Substitutions in a minibinder against a DUF1330 protein

The target is a bacterial DUF1330 domain-containing protein.

Target sequence: MSVYVMTEAVVHDVEAYEKYKAQAPQYVARHGGEYCCRGGAVDVLVGDWRPERIVMLKFPSREAYEAFISDPDYKPWKELRESLTTIKTQVILEGV

Starting binder sequence: MSKYRAKKKENGIWVVIDAEGNEYIVDKDQQISAEVAFASFPRVKKHHPEKYKDFETAEDFIAYLFEDMVEEAKAAQ

Folding the sequences together gives this model.
Amino acid sequence: MSVYVMTEAVVHDVEAYEKYKAQAPQYVARHGGEYCCRGGAVDVLVGDWRPERIVMLKFPSREAYEAFISDPDYKPWKELRESLTTIKTQVILEGV
Amino acid sequence: MSKYRAKKKENGIWVVIDAEGNEYIVDKDQQISAEVAFASFPRVKKHHPEKYKDFETAEDFIAYLFEDMVEEAKAAQ
């Protein structure tokens, strides 16, 4: 069963974060993942939520996602992402 | 705080150094992540002061990023 991972973040160092963005897709793809949204425009239709940046990933299973985030080759980039941002919200959503 | 140290050698290559002084070369494909960490550390500490309060230098942060690489290499000995 596919899972979607939504991350809302505020970016503190745009230049460094762009370097992370250039490197991250290879690790997502390695584990069967794909980007559904990657920092595109957000139009809030109802409510007072005002996110700065939203990324949504899709993985074929929860296990594939877990393999991705625990990949030793990805770990330095994962730590950098977390250090260059403040993560406001992160959820895993069950797919159909 | 990592128990290891990091430094950029004269040839431009980042290494991590264990307590005994043994050097472990950061993998070639990860050298750019060490460079990003070095350049970004002042802003990283500014925006996450409690998380990185025990890190005094960018080298401290880099040692932390690669400590598992060293642990794996030592376990293989």

All structures and outcomes described here come from computation, and none has been measured in an experiment.

Trial 1. In the binder's first interface helix, Gln30 hydrogen-bonds to the backbone of target Asp73 and rests against Pro76, while binder His47 lies against target His12. How does Gln30Met/His47Phe compare with the starting design?

Result: It ranks lower, so the starting sequence remains the working design. Met30 contacts target Pro76 and Trp77, and Phe47 still meets His12. Methionine cannot supply the hydrogen bond to Asp73, a plausible cost, though the two substitutions are not tested separately.

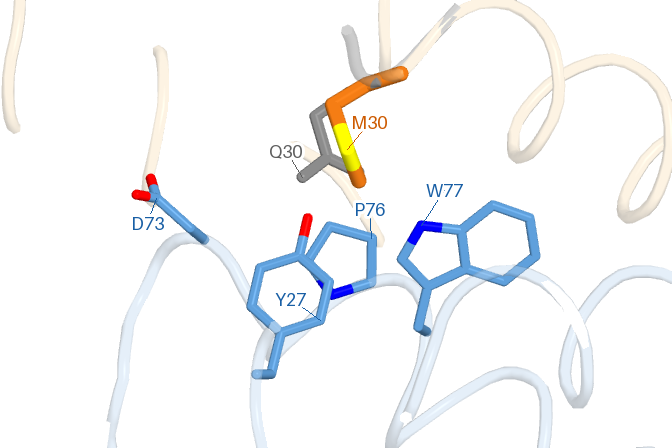
Gln30Met near target Tyr27, Asp73, Pro76 and Trp77, with the old side chain gray, the new one orange and target residues blue. Dashes in these pictures mark polar contacts in a single prediction; the text follows the consensus of the predictions, so the two can differ.

Trial 2. Binder Ser40, in the same helix, only grazes target Asp13, Ala16, Leu80 and Leu84. What does Ser40Leu do?

Result: The variant ranks far lower and is discarded. It cannot be placed on the target with confidence, so its contacts are unknown. The space among these target residues is probably too tight for leucine.

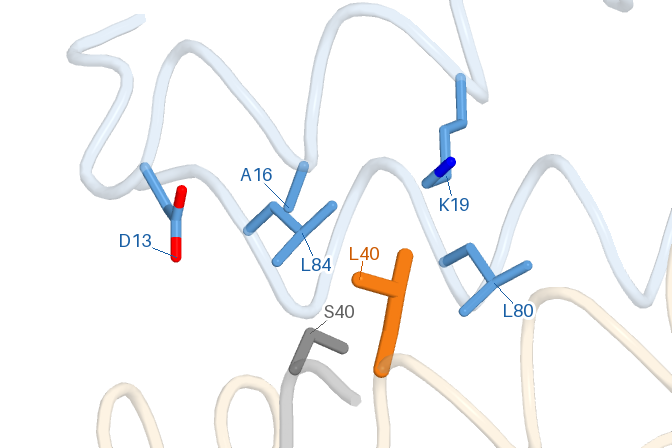
Ser40Leu among target Asp13, Ala16, Lys19, Leu80 and Leu84.

Trial 3. Gln30Thr puts a shorter polar side chain where the binder meets target Pro76 and the Asp73 backbone. How does it fare?

Result: It is predicted to bind more weakly and is dropped. Thr30 just brushes Pro76, apparently too short to reach Asp73. New salt bridges from binder Lys51 and Glu67 to target Glu82 and Lys75, respectively, do not compensate.

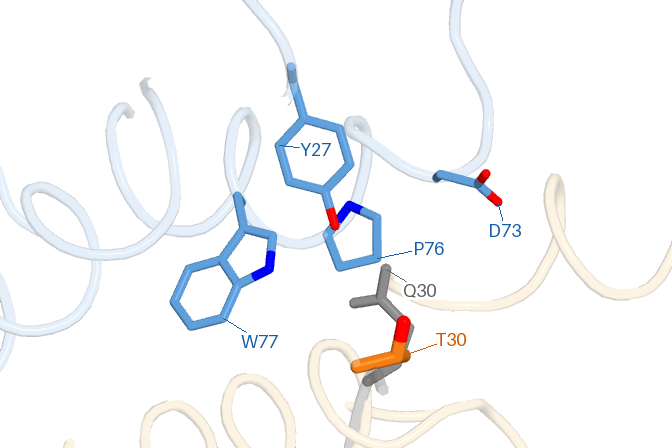
Gln30Thr with target Tyr27, Asp73, Pro76 and Trp77.

Trial 4. Binder Ile32, in the first helix, leans on target Trp77. His48, in the binder loop that follows, touches target Ser83 and hydrogen-bonds to the backbone of Ser83 and Thr85. What is the effect of Ile32Lys/His48Arg?

Result: The pair is predicted to be neutral and is not kept. Lys32 still lies against Trp77, and Arg48 retains the backbone bonds while adding one to target Glu82. The gains may be offset elsewhere, as binder Phe61 and Leu65 lose contact with target Leu80.

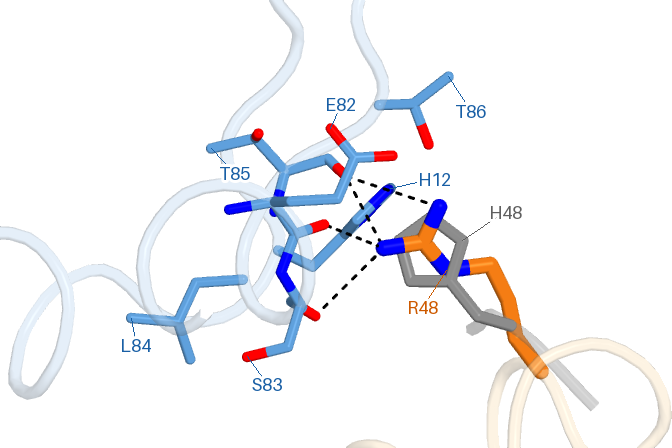
His48Arg beside target His12 and the stretch from Glu82 to Thr86.

Trial 5. Binder Ser33, in the first helix, touches target Trp77, and Asp68, in the binder's second interface helix, forms a salt bridge with target Lys75. Where does Ser33Thr/Asp68Leu rank?

Result: It ranks about level with the working design, which stays unchanged. Thr33 contacts target Pro76 and Trp77 and hydrogen-bonds to the latter. Leu68 gives up the salt bridge but lies against target Pro72 and Lys75. The effects may cancel, or both may be small.

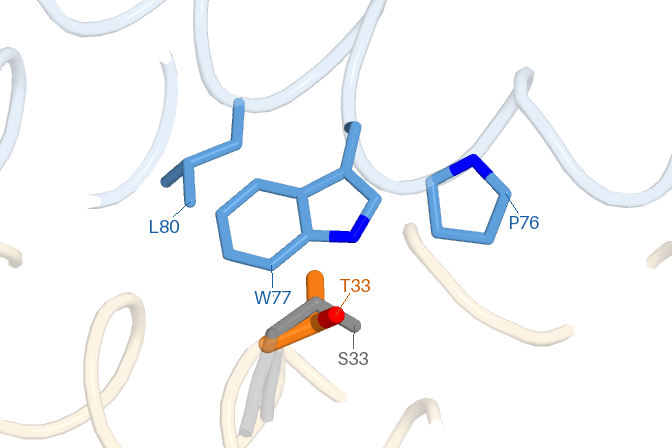
Ser33Thr with target Pro76, Trp77 and Leu80.

Trial 6. Ser33Met replaces the same serine, beside target Trp77, with a longer, nonpolar residue. What follows?

Result: The variant is a better predicted binder and becomes the working design. Met33 lies across both Pro76 and Trp77 of the target, whose rings probably suit a flexible hydrophobic chain. The gain comes even though binder Gln30 loses its bond to target Asp73 and binder Ile32 its contact with Trp77.

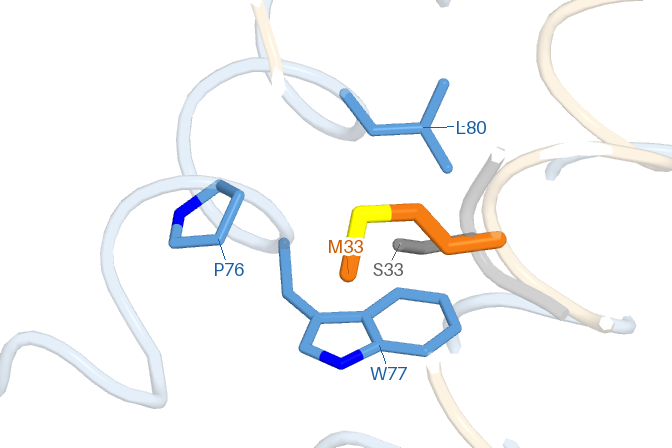
Ser33Met with target Pro76, Trp77 and Leu80.

Trial 7. Binder Arg43, in the first helix, now hydrogen-bonds to the backbone of target His12 and rests against Asp13. Does Arg43Asn change the ranking?

Result: It ranks lower, and arginine stays. Asn43 touches and hydrogen-bonds to Asp13 but makes no bond to the His12 backbone. Losing that bond may be the cost in this design.

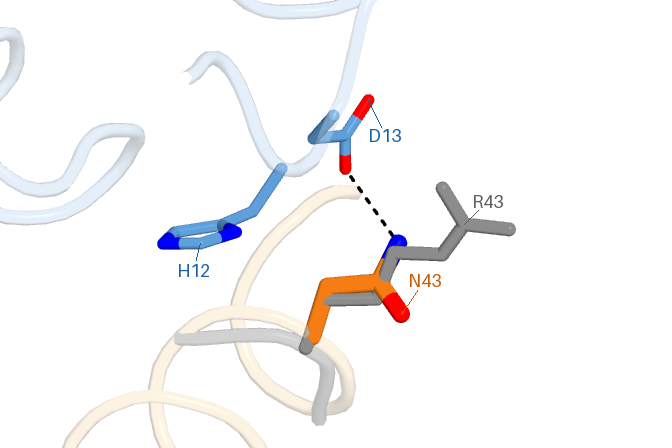
Arg43Asn beside target His12 and Asp13.

Trial 8. Tyr52, in the binder's loop, sits against target Ser83. What happens with Tyr52Thr?

Result: The substitution is predicted to be deleterious and is set aside. Thr52 makes no lasting contact with the target, suggesting that the reach of the aromatic ring matters. A new hydrogen bond from binder Lys51 to Ser83 does not make up for it.

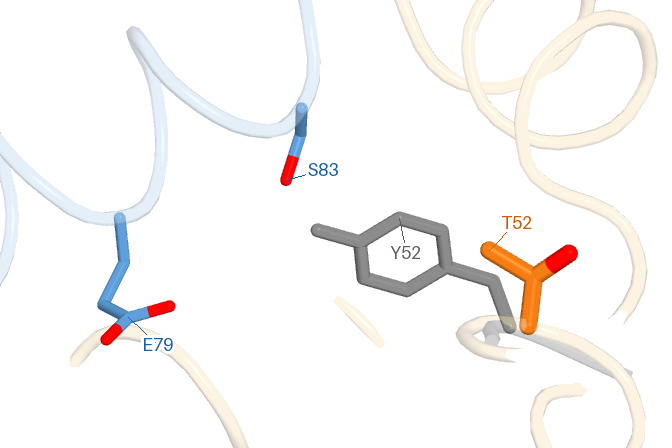
Tyr52Thr with target Glu79 and Ser83.

Trial 9. Binder Ala37, in the first helix, lightly touches target Leu80, while binder His47 contacts and hydrogen-bonds to target His12. How does Ala37Phe/His47Ser fare?

Result: This is a far poorer predicted binder, with no reliable model of the complex, and it is dropped. Phenylalanine may crowd Leu80, and serine may fall short of His12, but neither can be singled out.

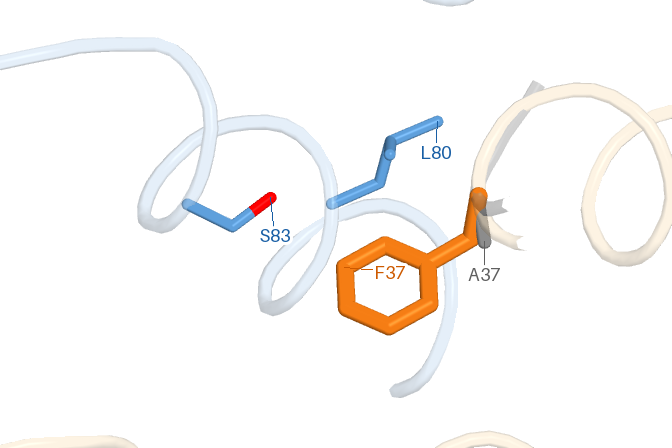
Ala37Phe near target Leu80 and Ser83.

Trial 10. Binder Tyr52 meets target Ser83, and Leu65, in the binder's second helix, meets target Glu79. What does Tyr52Lys/Leu65Phe do?

Result: Predicted binding is much weaker, and the pair is discarded. The binder's placement is too uncertain to give contacts. Removing Tyr52 was already costly in trial 8, and a bulkier residue at position 65 may add crowding.

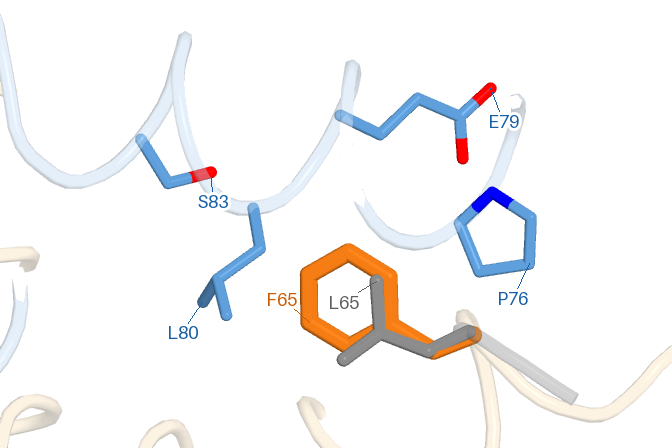
Leu65Phe with target Pro76, Glu79, Leu80 and Ser83.

Trial 11. Binder His47 lies against target His12 and hydrogen-bonds to it, whereas Phe66, in the binder's second helix, now has no stable target contact. Where does His47Arg/Phe66Met rank?

Result: It ranks higher, and both substitutions enter the working design. Arg47 stays against His12 and reaches the backbone of target Ser83 with a hydrogen bond, while binder His48 lets go of Ser83. Met66 makes no consistent contact. The visible changes center on position 47, but an indirect contribution from Met66 is also possible.

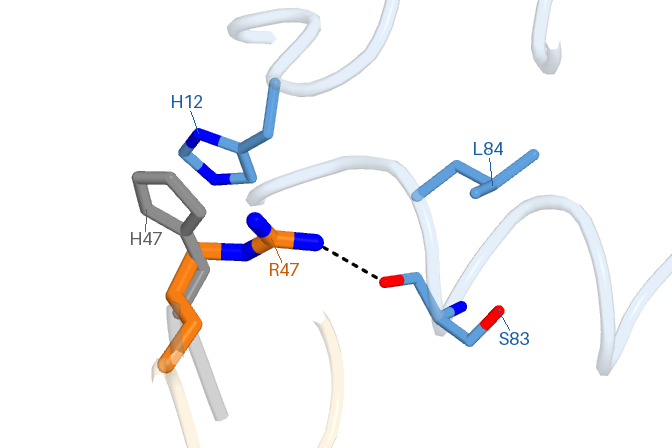
His47Arg with target His12, Ser83 and Leu84.

Trial 12. Binder Arg47 spans target His12 and Ser83, and Tyr64, in the binder's second helix, touches and hydrogen-bonds to target Glu79. What is the effect of Arg47His/Tyr64Phe?

Result: Predicted binding is about the same, so the working design stands. His47 hydrogen-bonds to His12, binder His48 regains its bond to the Ser83 backbone, and Phe64 still lies against Glu79. This suggests that the tyrosine hydroxyl is dispensable here and that positions 47 and 48 can trade roles at Ser83.

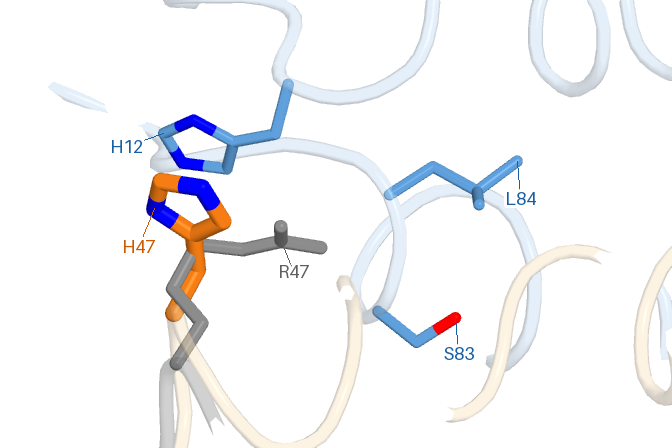
Arg47His with target His12, Ser83 and Leu84.

Trial 13. Binder Tyr64 engages target Glu79, and its neighbor Leu65 now rests on target Pro76. How does Tyr64Ser/Leu65Tyr compare?

Result: It ranks far lower and is not kept, and no trustworthy arrangement of the two proteins emerges. As in trial 10, an aromatic residue at position 65 may not fit. Both trials also remove a contacting tyrosine, however, so the cause remains open.

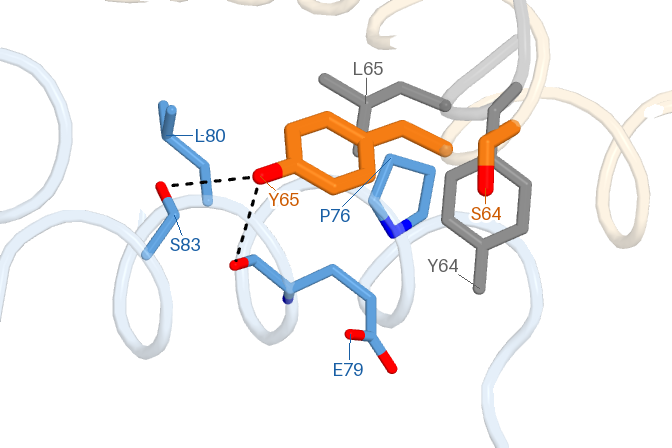
Tyr64Ser/Leu65Tyr near target Pro76, Glu79, Leu80 and Ser83.

Trial 14. Binder Arg43 now forms a salt bridge with target Asp13, and Phe61, in the binder's second helix, contacts target Ser83. What happens with Arg43Lys/Phe61Thr?

Result: The pair is predicted to be strongly deleterious and is dropped. Lys43 keeps the positive charge but scarcely reaches Asp13, and Thr61 has no lasting target contact. Losing the phenyl ring may weaken both the interface and the binder's own core, although the lysine could share the blame.

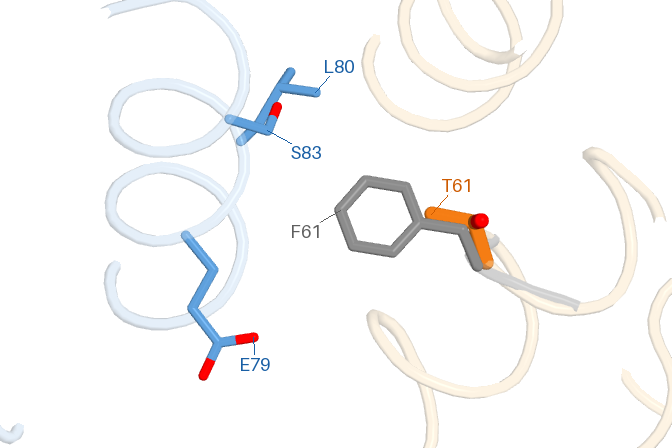
Phe61Thr with target Glu79, Leu80 and Ser83.

Trial 15. Binder Met33 covers target Pro76 and Trp77, and binder Arg47 contacts target His12 and the Ser83 backbone. What does Met33Ser/Arg47His, restoring both starting residues, do?

Result: The variant is a poorer predicted binder, so Met33 and Arg47 stay. Ser33 touches only Trp77, His47 touches only His12, and binder Tyr64 loses its hydrogen bond to target Glu79. Since trial 6 isolates a benefit from Met33, its removal probably explains at least part of the decline.

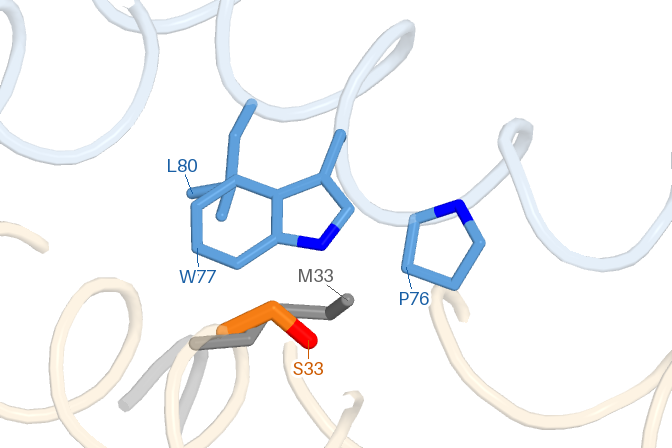
Met33Ser with target Pro76, Trp77 and Leu80.

Trial 16. Binder Tyr52 still sits against target Ser83. How does Tyr52Thr fare now that the working design carries Arg47 and Met66?

Result: It ranks far lower and is again discarded. Thr52 has no steady hold on the target, and binder Arg47 and Phe61 also lose their contacts with Ser83, although His48 regains a backbone bond there. The tyrosine may help organize this whole group of binder residues.

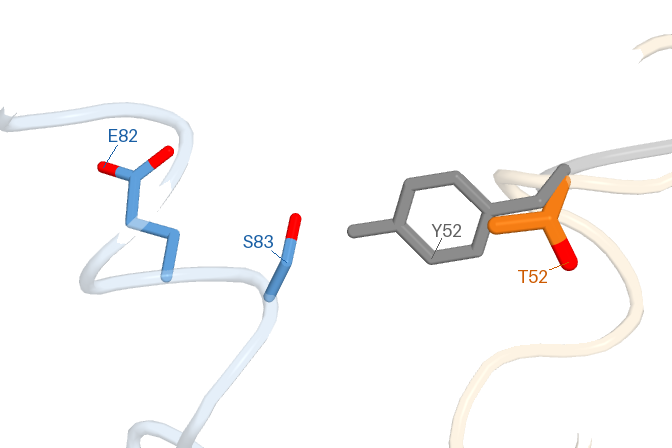
Tyr52Thr with target Glu82 and Ser83.

Trial 17. In this working design, the contact made by binder Arg43 is its salt bridge to target Asp13. What does Arg43Asn do here?

Result: The substitution is predicted to be neutral and is not adopted. Asn43 makes no stable target contact, so the salt bridge seems to add little. The contrast with trial 7 may arise because arginine here has no bond to the target's His12 backbone to lose.

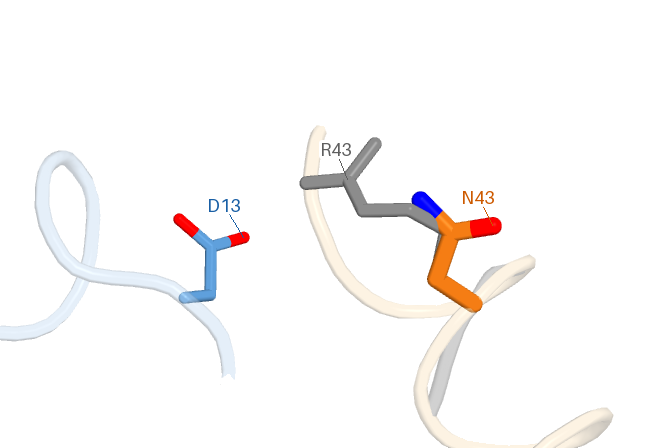
Arg43Asn near target Asp13.

Trial 18. Arg43Tyr exchanges the same binder arginine, paired with target Asp13, for an aromatic residue. Where does it rank?

Result: It ranks lower, and Arg43 is retained. Tyr43 finds no consistent partner on the target. The same is true of the neutral Asn43, so the contacts do not explain the difference.

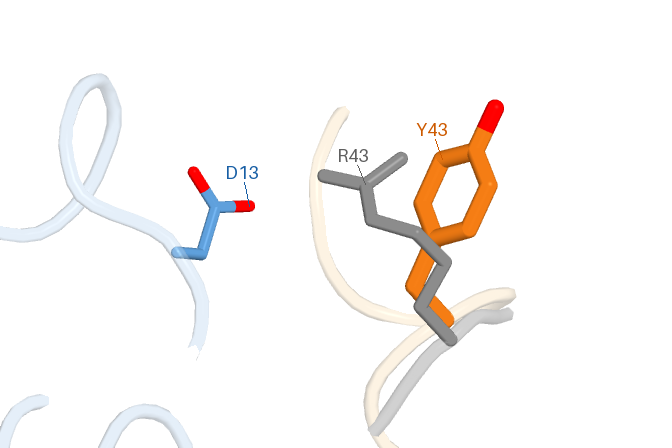
Arg43Tyr near target Asp13.

Trial 19. Binder Val36, in the first helix, nestles among target Ala16, Lys19 and Leu80, while binder Arg47 touches target His12 and bonds to the Ser83 backbone. What is the effect of Val36Thr/Arg47Phe?

Result: The variant is predicted to bind more tightly and becomes the working design. Thr36, similar in shape to valine, keeps the same neighbors, and Phe47 lies against His12 without the bond to Ser83. Elsewhere, binder Asp29 and Ser40 gain hydrogen bonds to target Gln23 and Asp13, respectively, and binder Arg43 settles against Asp13. The first helix may sit more snugly, but neither substitution can be credited alone. Phe47 also appears in the lower-ranking pair of trial 1, so its value may depend on what accompanies it.

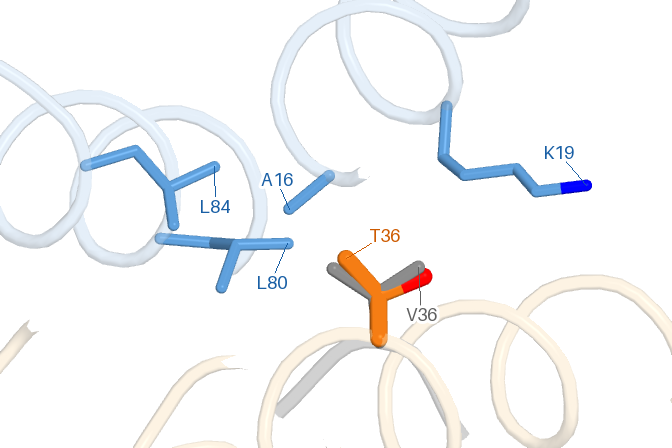
Val36Thr among target Ala16, Lys19, Leu80 and Leu84.

The best design overall is this last one, which carries Ser33Met/Val36Thr/His47Phe/Phe66Met relative to the start. It ranks far higher than the starting design, and its interface is predicted with confidence.

Final binder sequence: MSKYRAKKKENGIWVVIDAEGNEYIVDKDQQIMAETAFASFPRVKKFHPEKYKDFETAEDFIAYLMEDMVEEAKAAQ

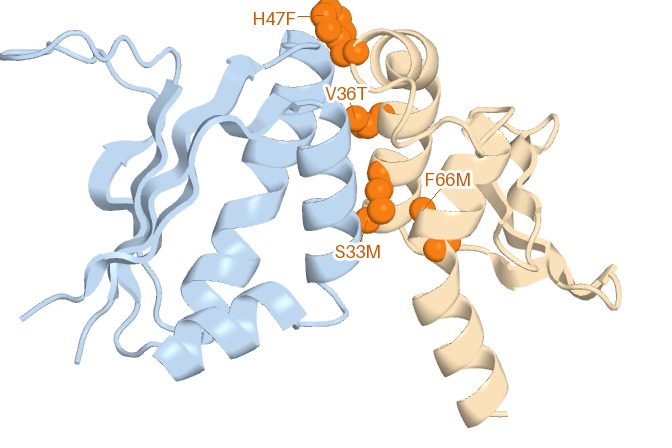
The whole final complex, with the target pale blue, the binder pale orange and the side chains that differ from the start as orange spheres.

Against this target, the predictions favor a binder whose first helix offers a long, flexible hydrophobic residue at position 33 to target Pro76 and Trp77. Methionine there is the only gain isolated by a single substitution. The best design also has a compact branched residue at 36 among target Ala16, Lys19 and Leu80, small residues at 37 and 40, and polar side chains at 29 and 40 for target Gln23 and Asp13. Position 47 appears to need enough size to lie against target His12, which histidine, arginine and phenylalanine all provide.

Around target Ser83, the predictions favor keeping binder Tyr52 and probably Phe61, with Val44 alongside and a hydrogen-bonding residue at 48 for the target's backbone. In the second helix, a ring at 64 and leucine at 65 cover target Glu79 and Pro76. The salt bridges from binder Arg43 and Asp68 to target Asp13 and Lys75 seem less essential, since each is lost in a neutral variant, though tolerance at 43 depends on the replacement and the surrounding design.

The predictions disfavor leucine at binder position 40, tyrosine at 43, and threonine at 52 or, in the starting design, at 30. On the less certain evidence of paired substitutions, they also argue against aromatic bulk at 37 or 65 and against small residues in place of the rings at 61 and 64.